Side-chain swaps in a minibinder against Mucilaginibacter gamma-glutamylcyclotransferase

A tyrosine flanked by two acidic residues on a helix marked the site studied here, a surface rich in aromatic rings and carboxylates. The target was gamma-glutamylcyclotransferase from Mucilaginibacter, and the binder was a 70-residue minibinder. All structures and binding effects described here were predicted by computation, and none was measured.

Target sequence: MEITNRFLFVYGTLLQPGNEFADYLNKHCKFINKGKVNGRLYDIGEYPGAVINNAEALFIHGGIFMMDEPEVILNIIDDYEGIGEAYDHPQEYTRELVNILTVNGAENCWMYLYNLPVSTYRQIISGDYMLYLNNAAK

Starting design: MMTPEEIKKNQAAVYERFLDLLEEKGALSIAMKRLGIVFLKQNPQKSYEELFEKLSKKADEYIGIFRADQ

In silico complex, binder last:
């Protein structure tokens, strides 16, 4: 069994208090820091999707968590994100190692990236899904 | 093979029944709703019965995990 990277960068529904999968992450992970990565964030409907691009001026904002058992946790989160045998291809997300920027430097983290066309979706210009949801609730 | 319109109708019917099941189990939540949406979107050509059976089993699995964590 390969040892996998322990850092997970989340930017979407896994940041929502009261979401059982978010609560699961908080029980089994340690919050490390806020982070960001160059790219665009989109409203897919009920959840966001991230498309990274090193040349992009905009950022996607989120949090970095250190997982206590990355293989177990990533199995659960993969399924939450629709990755695995139970899901037909093409799948909405892929999971990739991505270099995430923090105030303390960069960290390589697992991140879920949107894998389908985004041209029909609203871009979340701020790159901040929690802010976007807060503004929509008003 | 179902058309896009038939898929949408089938998914809506399964989703409605799934929400009723979640309510009966006391497990209706944002997270469980998302689980249903993602599963249905990624299985467009499956029958009503197959979708509901698989989705019900998946929901029971996660309800069990979350309640064991309590």
């Amino acid at each position: 069994m390969e040892i996998t990277n322990r850092f997970l960068f989340v930017y979407g529904t896994l940041l929502q208090p009261g979401n059982e999968f978010a609560d699961y992450l908080n029980k089994h992970c340690k919050f490390i820091n806020k982070g960001k990565v160059n790219g665009r964030l989109y409203d897919i409907g009920e959840y966001p999707g991230a498309v990274i691009n090193n040349a992009e001026a905009l950022f996607i904002h989120g949090g970095i968590f250190m997982m206590d058992e990355p293989e177990v946790i990533l199995n659960i989160i993969d399924d939450y994100e629709g990755i695995g045998e139970a899901y037909d291809h093409p799948q909405e997300y892929t999971r990739e190692l991505v270099n995430i920027l923090t105030v303390n430097g960069a960290e390589n983290c697992w991140m879920y990236l949107y894998n389908l066309p985004v041209s029909t979706y609203r871009q979340i210009i701020s790159g901040d899904y929690m802010l976007y949801l807060n503004n929509a609730a008003k | 093979m179902m058309t896009p319109e038939e898929i949408k109708k089938n998914q809506a019917a399964v989703y409605e029944r799934f929400l009723d099941l979640l309510e009966e189990k006391g497990a209706l939540s944002i997270a469980m709703k998302r689980l249903g949406i993602v599963f249905l979107k990624q299985n467009p050509q499956k029958s009503y019965e197959e979708l509901f059976e698989k989705l019900s089993k998946k929901a029971d699995e996660y309800i069990g995990i979350f309640r064991a964590d309590q």

That tyrosine was the target's Y80, between D79 and E81. The binder met the site with its second and third helices and nearby loops. Each candidate made two swaps in the best design so far and was compared with it.

The first candidate changed V to L at position 38 in helix 2 and Y to F at position 62 in helix 3. The valine had rested against the target's Y47, while the tyrosine had touched F21 and hydrogen-bonded to D79. The calculation strongly favored the pair, and both swaps were carried forward. The leucine reached the target's E81 and Y93, and the phenylalanine lay against F21, D79 and Y80. The binder's A31 and L35 also engaged that Y80. Better packing probably outweighed the lost hydrogen bond, though neither swap was tested alone.

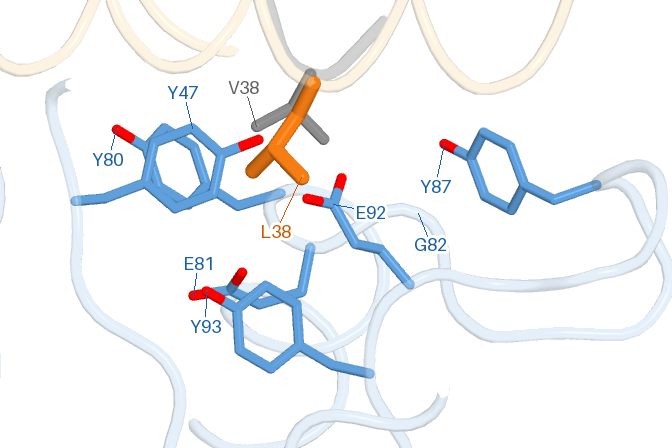
V to L at position 38 near the target's Y47, E81 and Y93, with the old side chain gray, the new one orange and target residues blue. Only one of the repeated predictions is pictured each time, with dashes for its possible hydrogen bonds; some don't hold up in repeat predictions, and the text doesn't count them.

Next came K to F at position 41 in helix 2 and D to T at position 69 in helix 3. The lysine had made a hydrogen bond to the target's Y47 and a salt bridge with E92, and the aspartate had met Y24, K27 and H28. This candidate was disfavored. The phenylalanine merely leaned on the target's E92 and the threonine lost H28, suggesting that polar bonds had been given up for little in return.

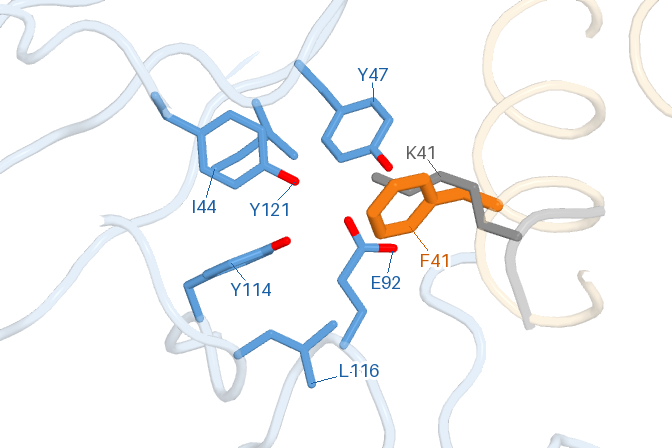
K to F at position 41, with the target's Y47, E92 and Y121.

R to F at position 34 in helix 2 was paired with F to K at position 66 in helix 3. The arginine had hydrogen-bonded to the target's T13, lain against Y47 and Y80, and formed a salt bridge with E81. The phenylalanine had covered the target's E20, F21 and Y24. The result was strongly disfavored by the calculation. No reliable binding arrangement emerged, so the loss of a charge pair and of aromatic packing was only a plausible cause.

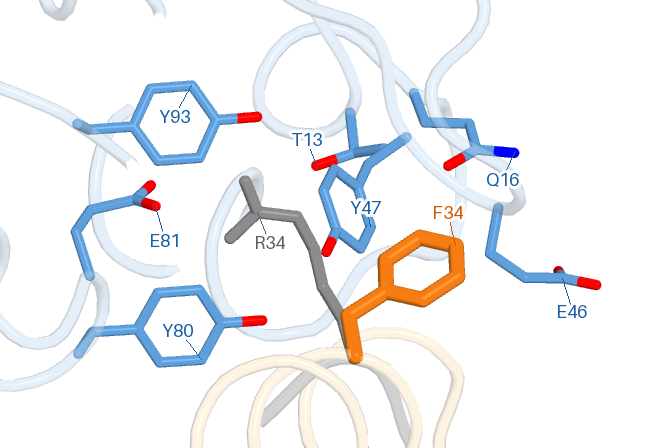
R to F at position 34, laid onto the earlier design's pose beside the target's T13, Y80 and E81.

Another candidate combined R to Y at position 34 with F to Y at position 62. It replaced the partner of the target's E81 and restored a hydroxyl to the ring that touched F21, D79 and Y80. The calculation disfavored it by a wide margin. The binder's Y34 bonded to the backbone of the target's E46 but left Y80 and E81, while the binder's Y62 gained hydrogen bonds. These apparently could not repay the lost salt bridge or the cost of burying a hydroxyl.

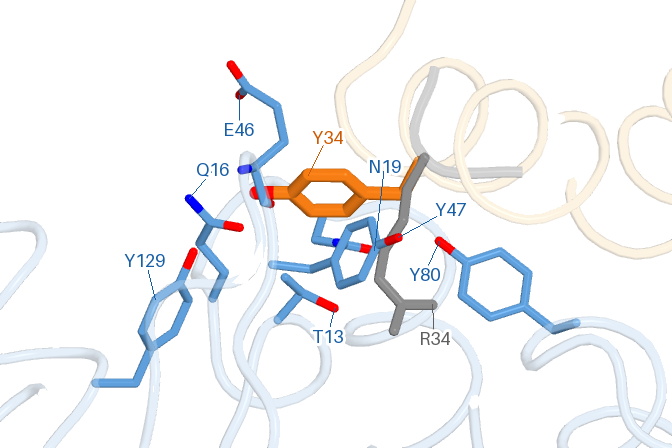
R to Y at position 34, with the target's T13, E46 and Y47.

I to L at position 30 in helix 2 came with I to A at position 65 in helix 3. The former isoleucine had touched the target's Q16, the latter Y24 and I76. This pair was heavily disfavored. The leucine only grazed the target's Q16 and N19, and the alanine made no lasting contact, so thinner nonpolar packing was the likely cost.

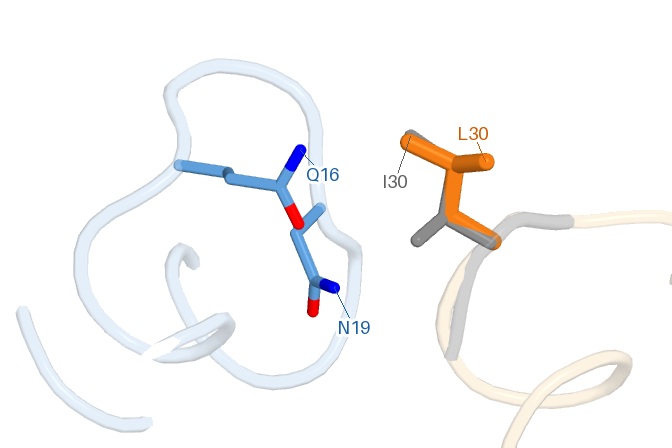
I to L at position 30, with the target's Q16 and N19.

The swaps L to Y at position 38 and F to W at position 62 enlarged two side chains. The leucine had met the target's E81 and Y93, and the phenylalanine F21, D79 and Y80. The calculation strongly disfavored the combination. The binder could not be placed with confidence, perhaps because one or both rings were too large for the space.

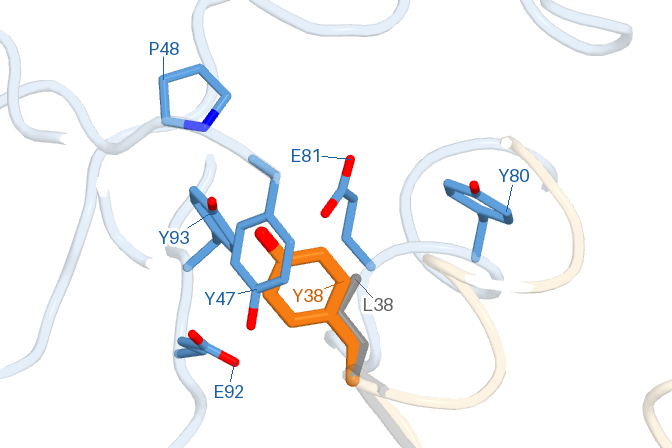
L to Y at position 38, laid onto the earlier design's pose near the target's Y47, E81 and Y93.

R to S at position 34 and F to I at position 62 shrank two side chains that had both lain against the target's Y80. This too was strongly disfavored. There was no dependable model of the complex to inspect, but serine lacks the reach and charge of arginine, and isoleucine lacks a flat aromatic face. Either loss might have mattered.

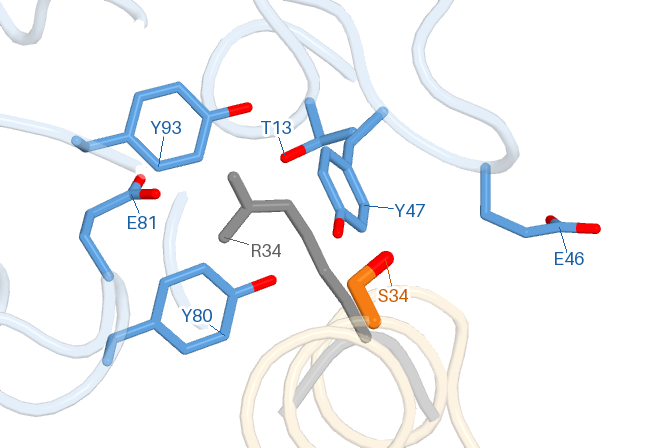
R to S at position 34, with the target's Y47, Y80 and E81.

Within helix 2, A to Y at position 31 was tried with L to R at position 38. The alanine had touched the target's F21 and bonded through its backbone to Y80, and the leucine had contacted E81 and Y93. The candidate was sharply disfavored by the calculation, and its placement was uncertain. A ring in an alanine-sized space, or a charge at a packed position, may have prevented a close fit.

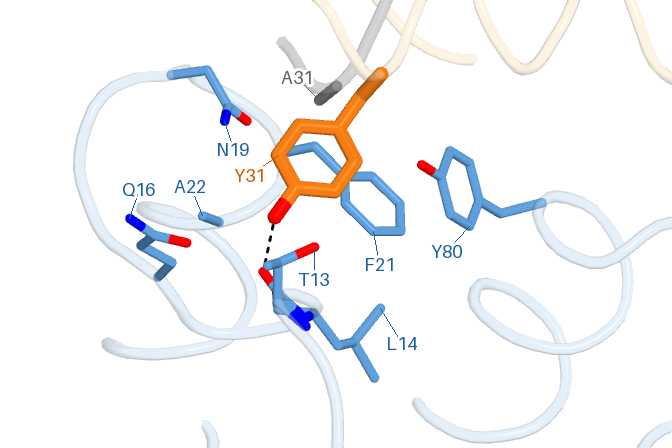
A to Y at position 31, with the target's N19, F21 and Y80.

S to I at position 29, in the loop before helix 2, accompanied L to I at position 38. The serine had hydrogen-bonded to the target's E20, and the leucine had reached E81 and Y93. The calculation disfavored this version. The binder's I29 touched the glutamate without bonding to it, and its I38 traded the target's Y93 for Y47. Putting a nonpolar group beside a carboxylate was one likely penalty.

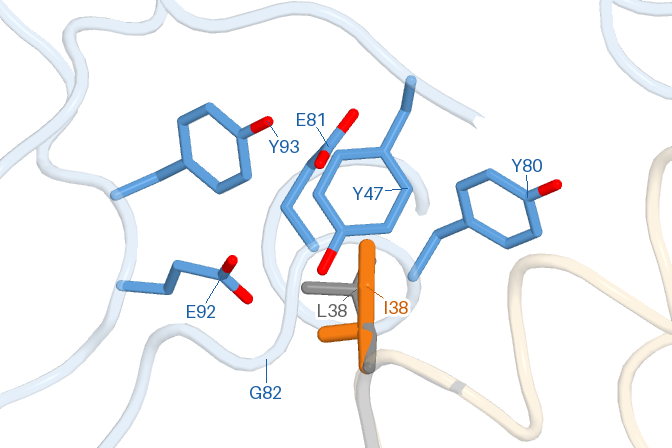
L to I at position 38, with the target's Y47, E81 and Y93.

S to M at position 29 and R to F at position 34 replaced the polar partners of the target's E20 and E81. The pair was disfavored by a large margin and gave no trustworthy bound structure. Neither new side chain could pair with a carboxylate, which may explain the result.

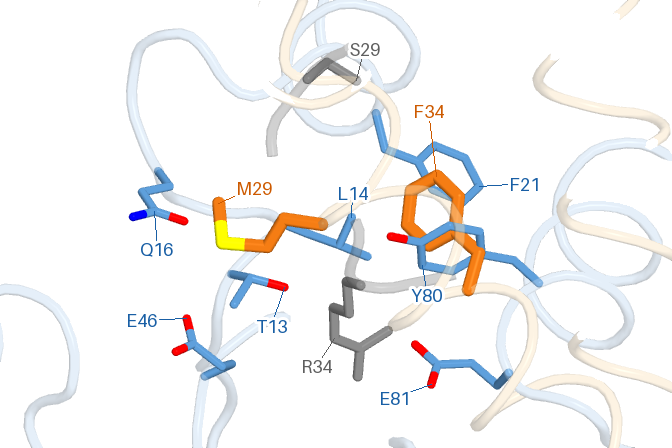
R to F at position 34 and S to M at position 29, laid onto the earlier design's pose near the target's F21, Y80 and E81.

The following candidate made L to M at position 35 and Q to L at position 42, both in helix 2. The leucine had rested on the target's Y80, while the glutamine had touched Y87 and bonded to the backbone of G82 and D88. The calculation strongly disfavored it. Methionine kept the contact with the target's Y80, and the new leucine lay against G82 and Y87. Without an amide, position 42 probably held that loop less well.

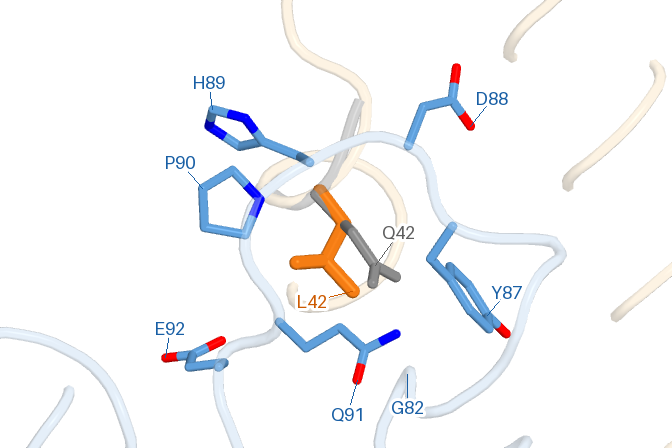
Q to L at position 42, with the target's G82, Y87 and D88.

R to W at position 34 was joined by I to M at position 37, a helical turn away. The arginine had spanned the target's T13, Y47, Y80 and E81, and the isoleucine had touched E46 and Y47. These swaps were heavily disfavored. Tryptophan met the target's T13, Q16 and the backbone of E46, and methionine kept only E46. Losing the salt bridge and the packing against both tyrosines seemed the likeliest reason.

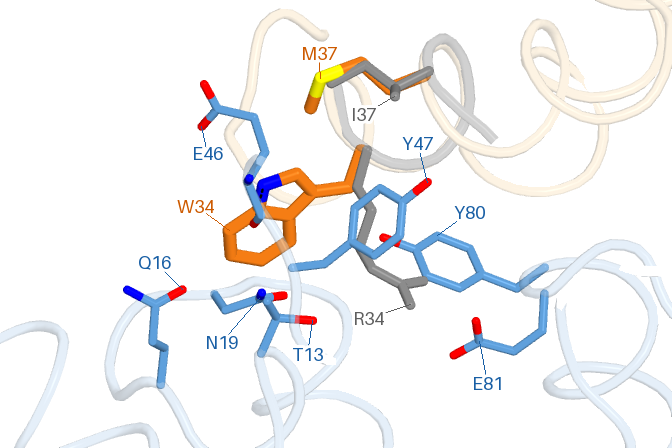
R to W at position 34 and I to M at position 37, with the target's T13, Q16, E46 and Y47.

I to M at position 30 and L to V at position 38 altered the residues touching, respectively, the target's Q16 and its E81 and Y93. The calculation had no clear preference, and the best design so far stayed in place. Methionine only brushed the target's Q16 and N19, while valine sat against Y47 and E81. Unless the swaps offset each other, both positions had some latitude, hinting that the first candidate owed much to position 62.

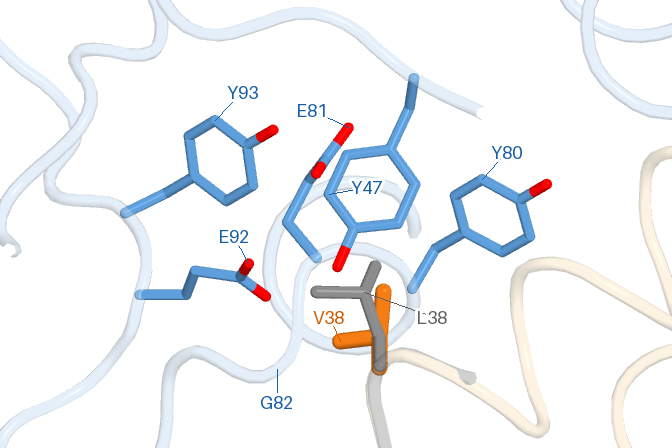
L to V at position 38, with the target's Y47, E81 and Y93.

Also in helix 2, M to Y at position 32 was combined with I to W at position 37. The methionine had hardly reached the target's E20, and the isoleucine had lain on E46 and Y47. This candidate was disfavored by the calculation. Tyrosine settled against the target's E20, but tryptophan only skimmed Y47, and the binder's A31 and L35 lost their hold on the target's Y80. The larger rings may have shifted the helix.

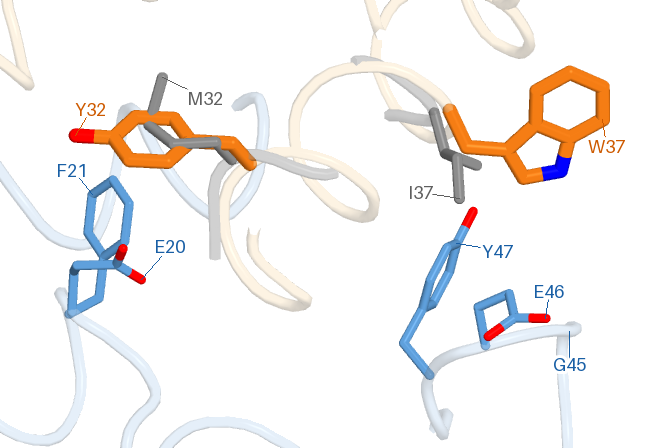
I to W at position 37 and M to Y at position 32, with the target's E20, E46 and Y47.

L to F at position 38 went with K to H at position 41. The leucine had contacted the target's E81 and Y93, and the lysine had bonded to Y47 and E92. The calculation strongly disfavored the change. Phenylalanine spread over more of the target, including G82 and E92, and histidine hydrogen-bonded to Y47 and Y121. The added contacts did not explain the outcome, though crowding or the missing salt bridge could have.

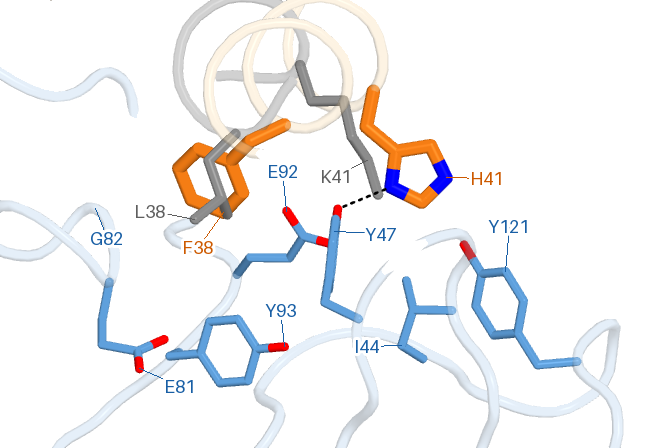
L to F at position 38 and K to H at position 41, with the target's Y47, E92, Y93 and Y121.

A to G at position 31 was paired with L to F at position 35. The alanine had touched the target's F21, and both residues had engaged Y80. The calculation favored this candidate, which became the best design so far. Glycine made only glancing contact, while phenylalanine bridged the target's Y80 and Y87. The binder's M32 now reached the target's F21, and the binder's R34 bonded to the backbone of the target's Y80. Trimming one side chain while enlarging its neighbor a turn away may have seated the helix better, although their contributions could not be separated.

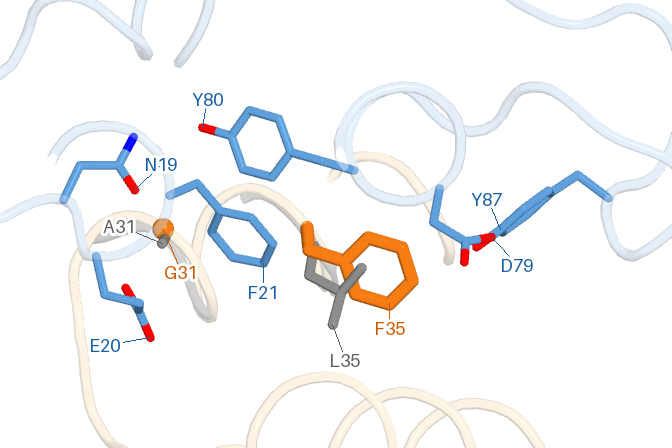
A to G at position 31 and L to F at position 35, with the target's F21, Y80 and Y87.

On that background came N to H at position 43, in the loop after helix 2, and D to S at position 69. The asparagine had touched the target's D88, and the aspartate had met Y24, formed a salt bridge with K27 and hydrogen-bonded to H28. The pair was favored by the calculation and kept. Histidine lay against the target's Y87 and hydrogen-bonded to D88, whereas serine retained only Y24. Gains at the loop plausibly outweighed the polar bonds lost at the helix end.

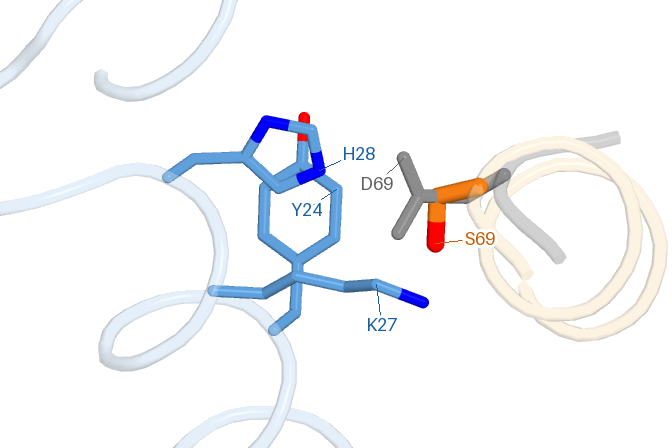
D to S at position 69, with the target's Y24, K27 and H28.

That candidate was the best overall and was strongly favored over the start. Its new residues were G31, F35, L38, H43, F62 and S69, and its interface was predicted with confidence.

Final design: MMTPEEIKKNQAAVYERFLDLLEEKGALSIGMKRFGILFLKQHPQKSYEELFEKLSKKADEFIGIFRASQ

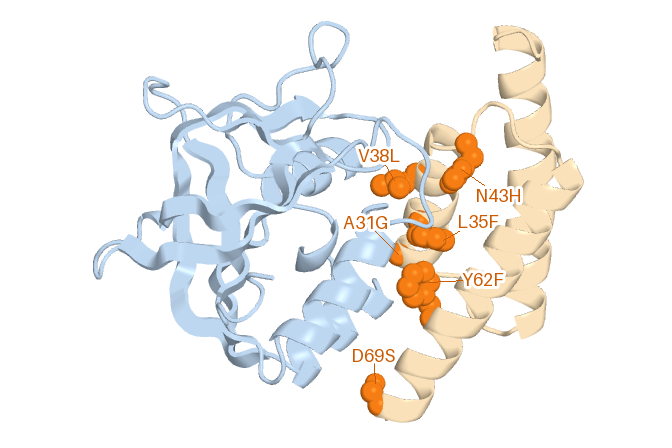
The whole final complex, with the target pale blue, the binder pale orange and side chains that differ from the start as orange spheres.

Overall, the predictions favored a binder that packed closely around the target's Y80 and supplied partners for the surrounding acids. Arginine at position 34 appeared central, lying against the target's Y47 and Y80 while pairing with E81. Every candidate lacking it was strongly disfavored, although each carried another swap. The favored polar set also included serine at position 29 for the target's E20, lysine at 41 for E92, glutamine at 42 for the backbone of G82, and histidine at 43 for D88.

For packing, the predictions favored glycine at position 31 together with phenylalanine at 35, a modest aliphatic residue such as leucine or valine at 38, and phenylalanine at 62. Isoleucines at 37 and 65 and phenylalanine at 66 were retained, and serine sufficed at 69. The calculation disfavored candidates that put aromatic rings at 31, 34, 37 or 38, cut position 65 down to alanine, or exchanged the polar side chains at 29, 41 or 42 for nonpolar ones.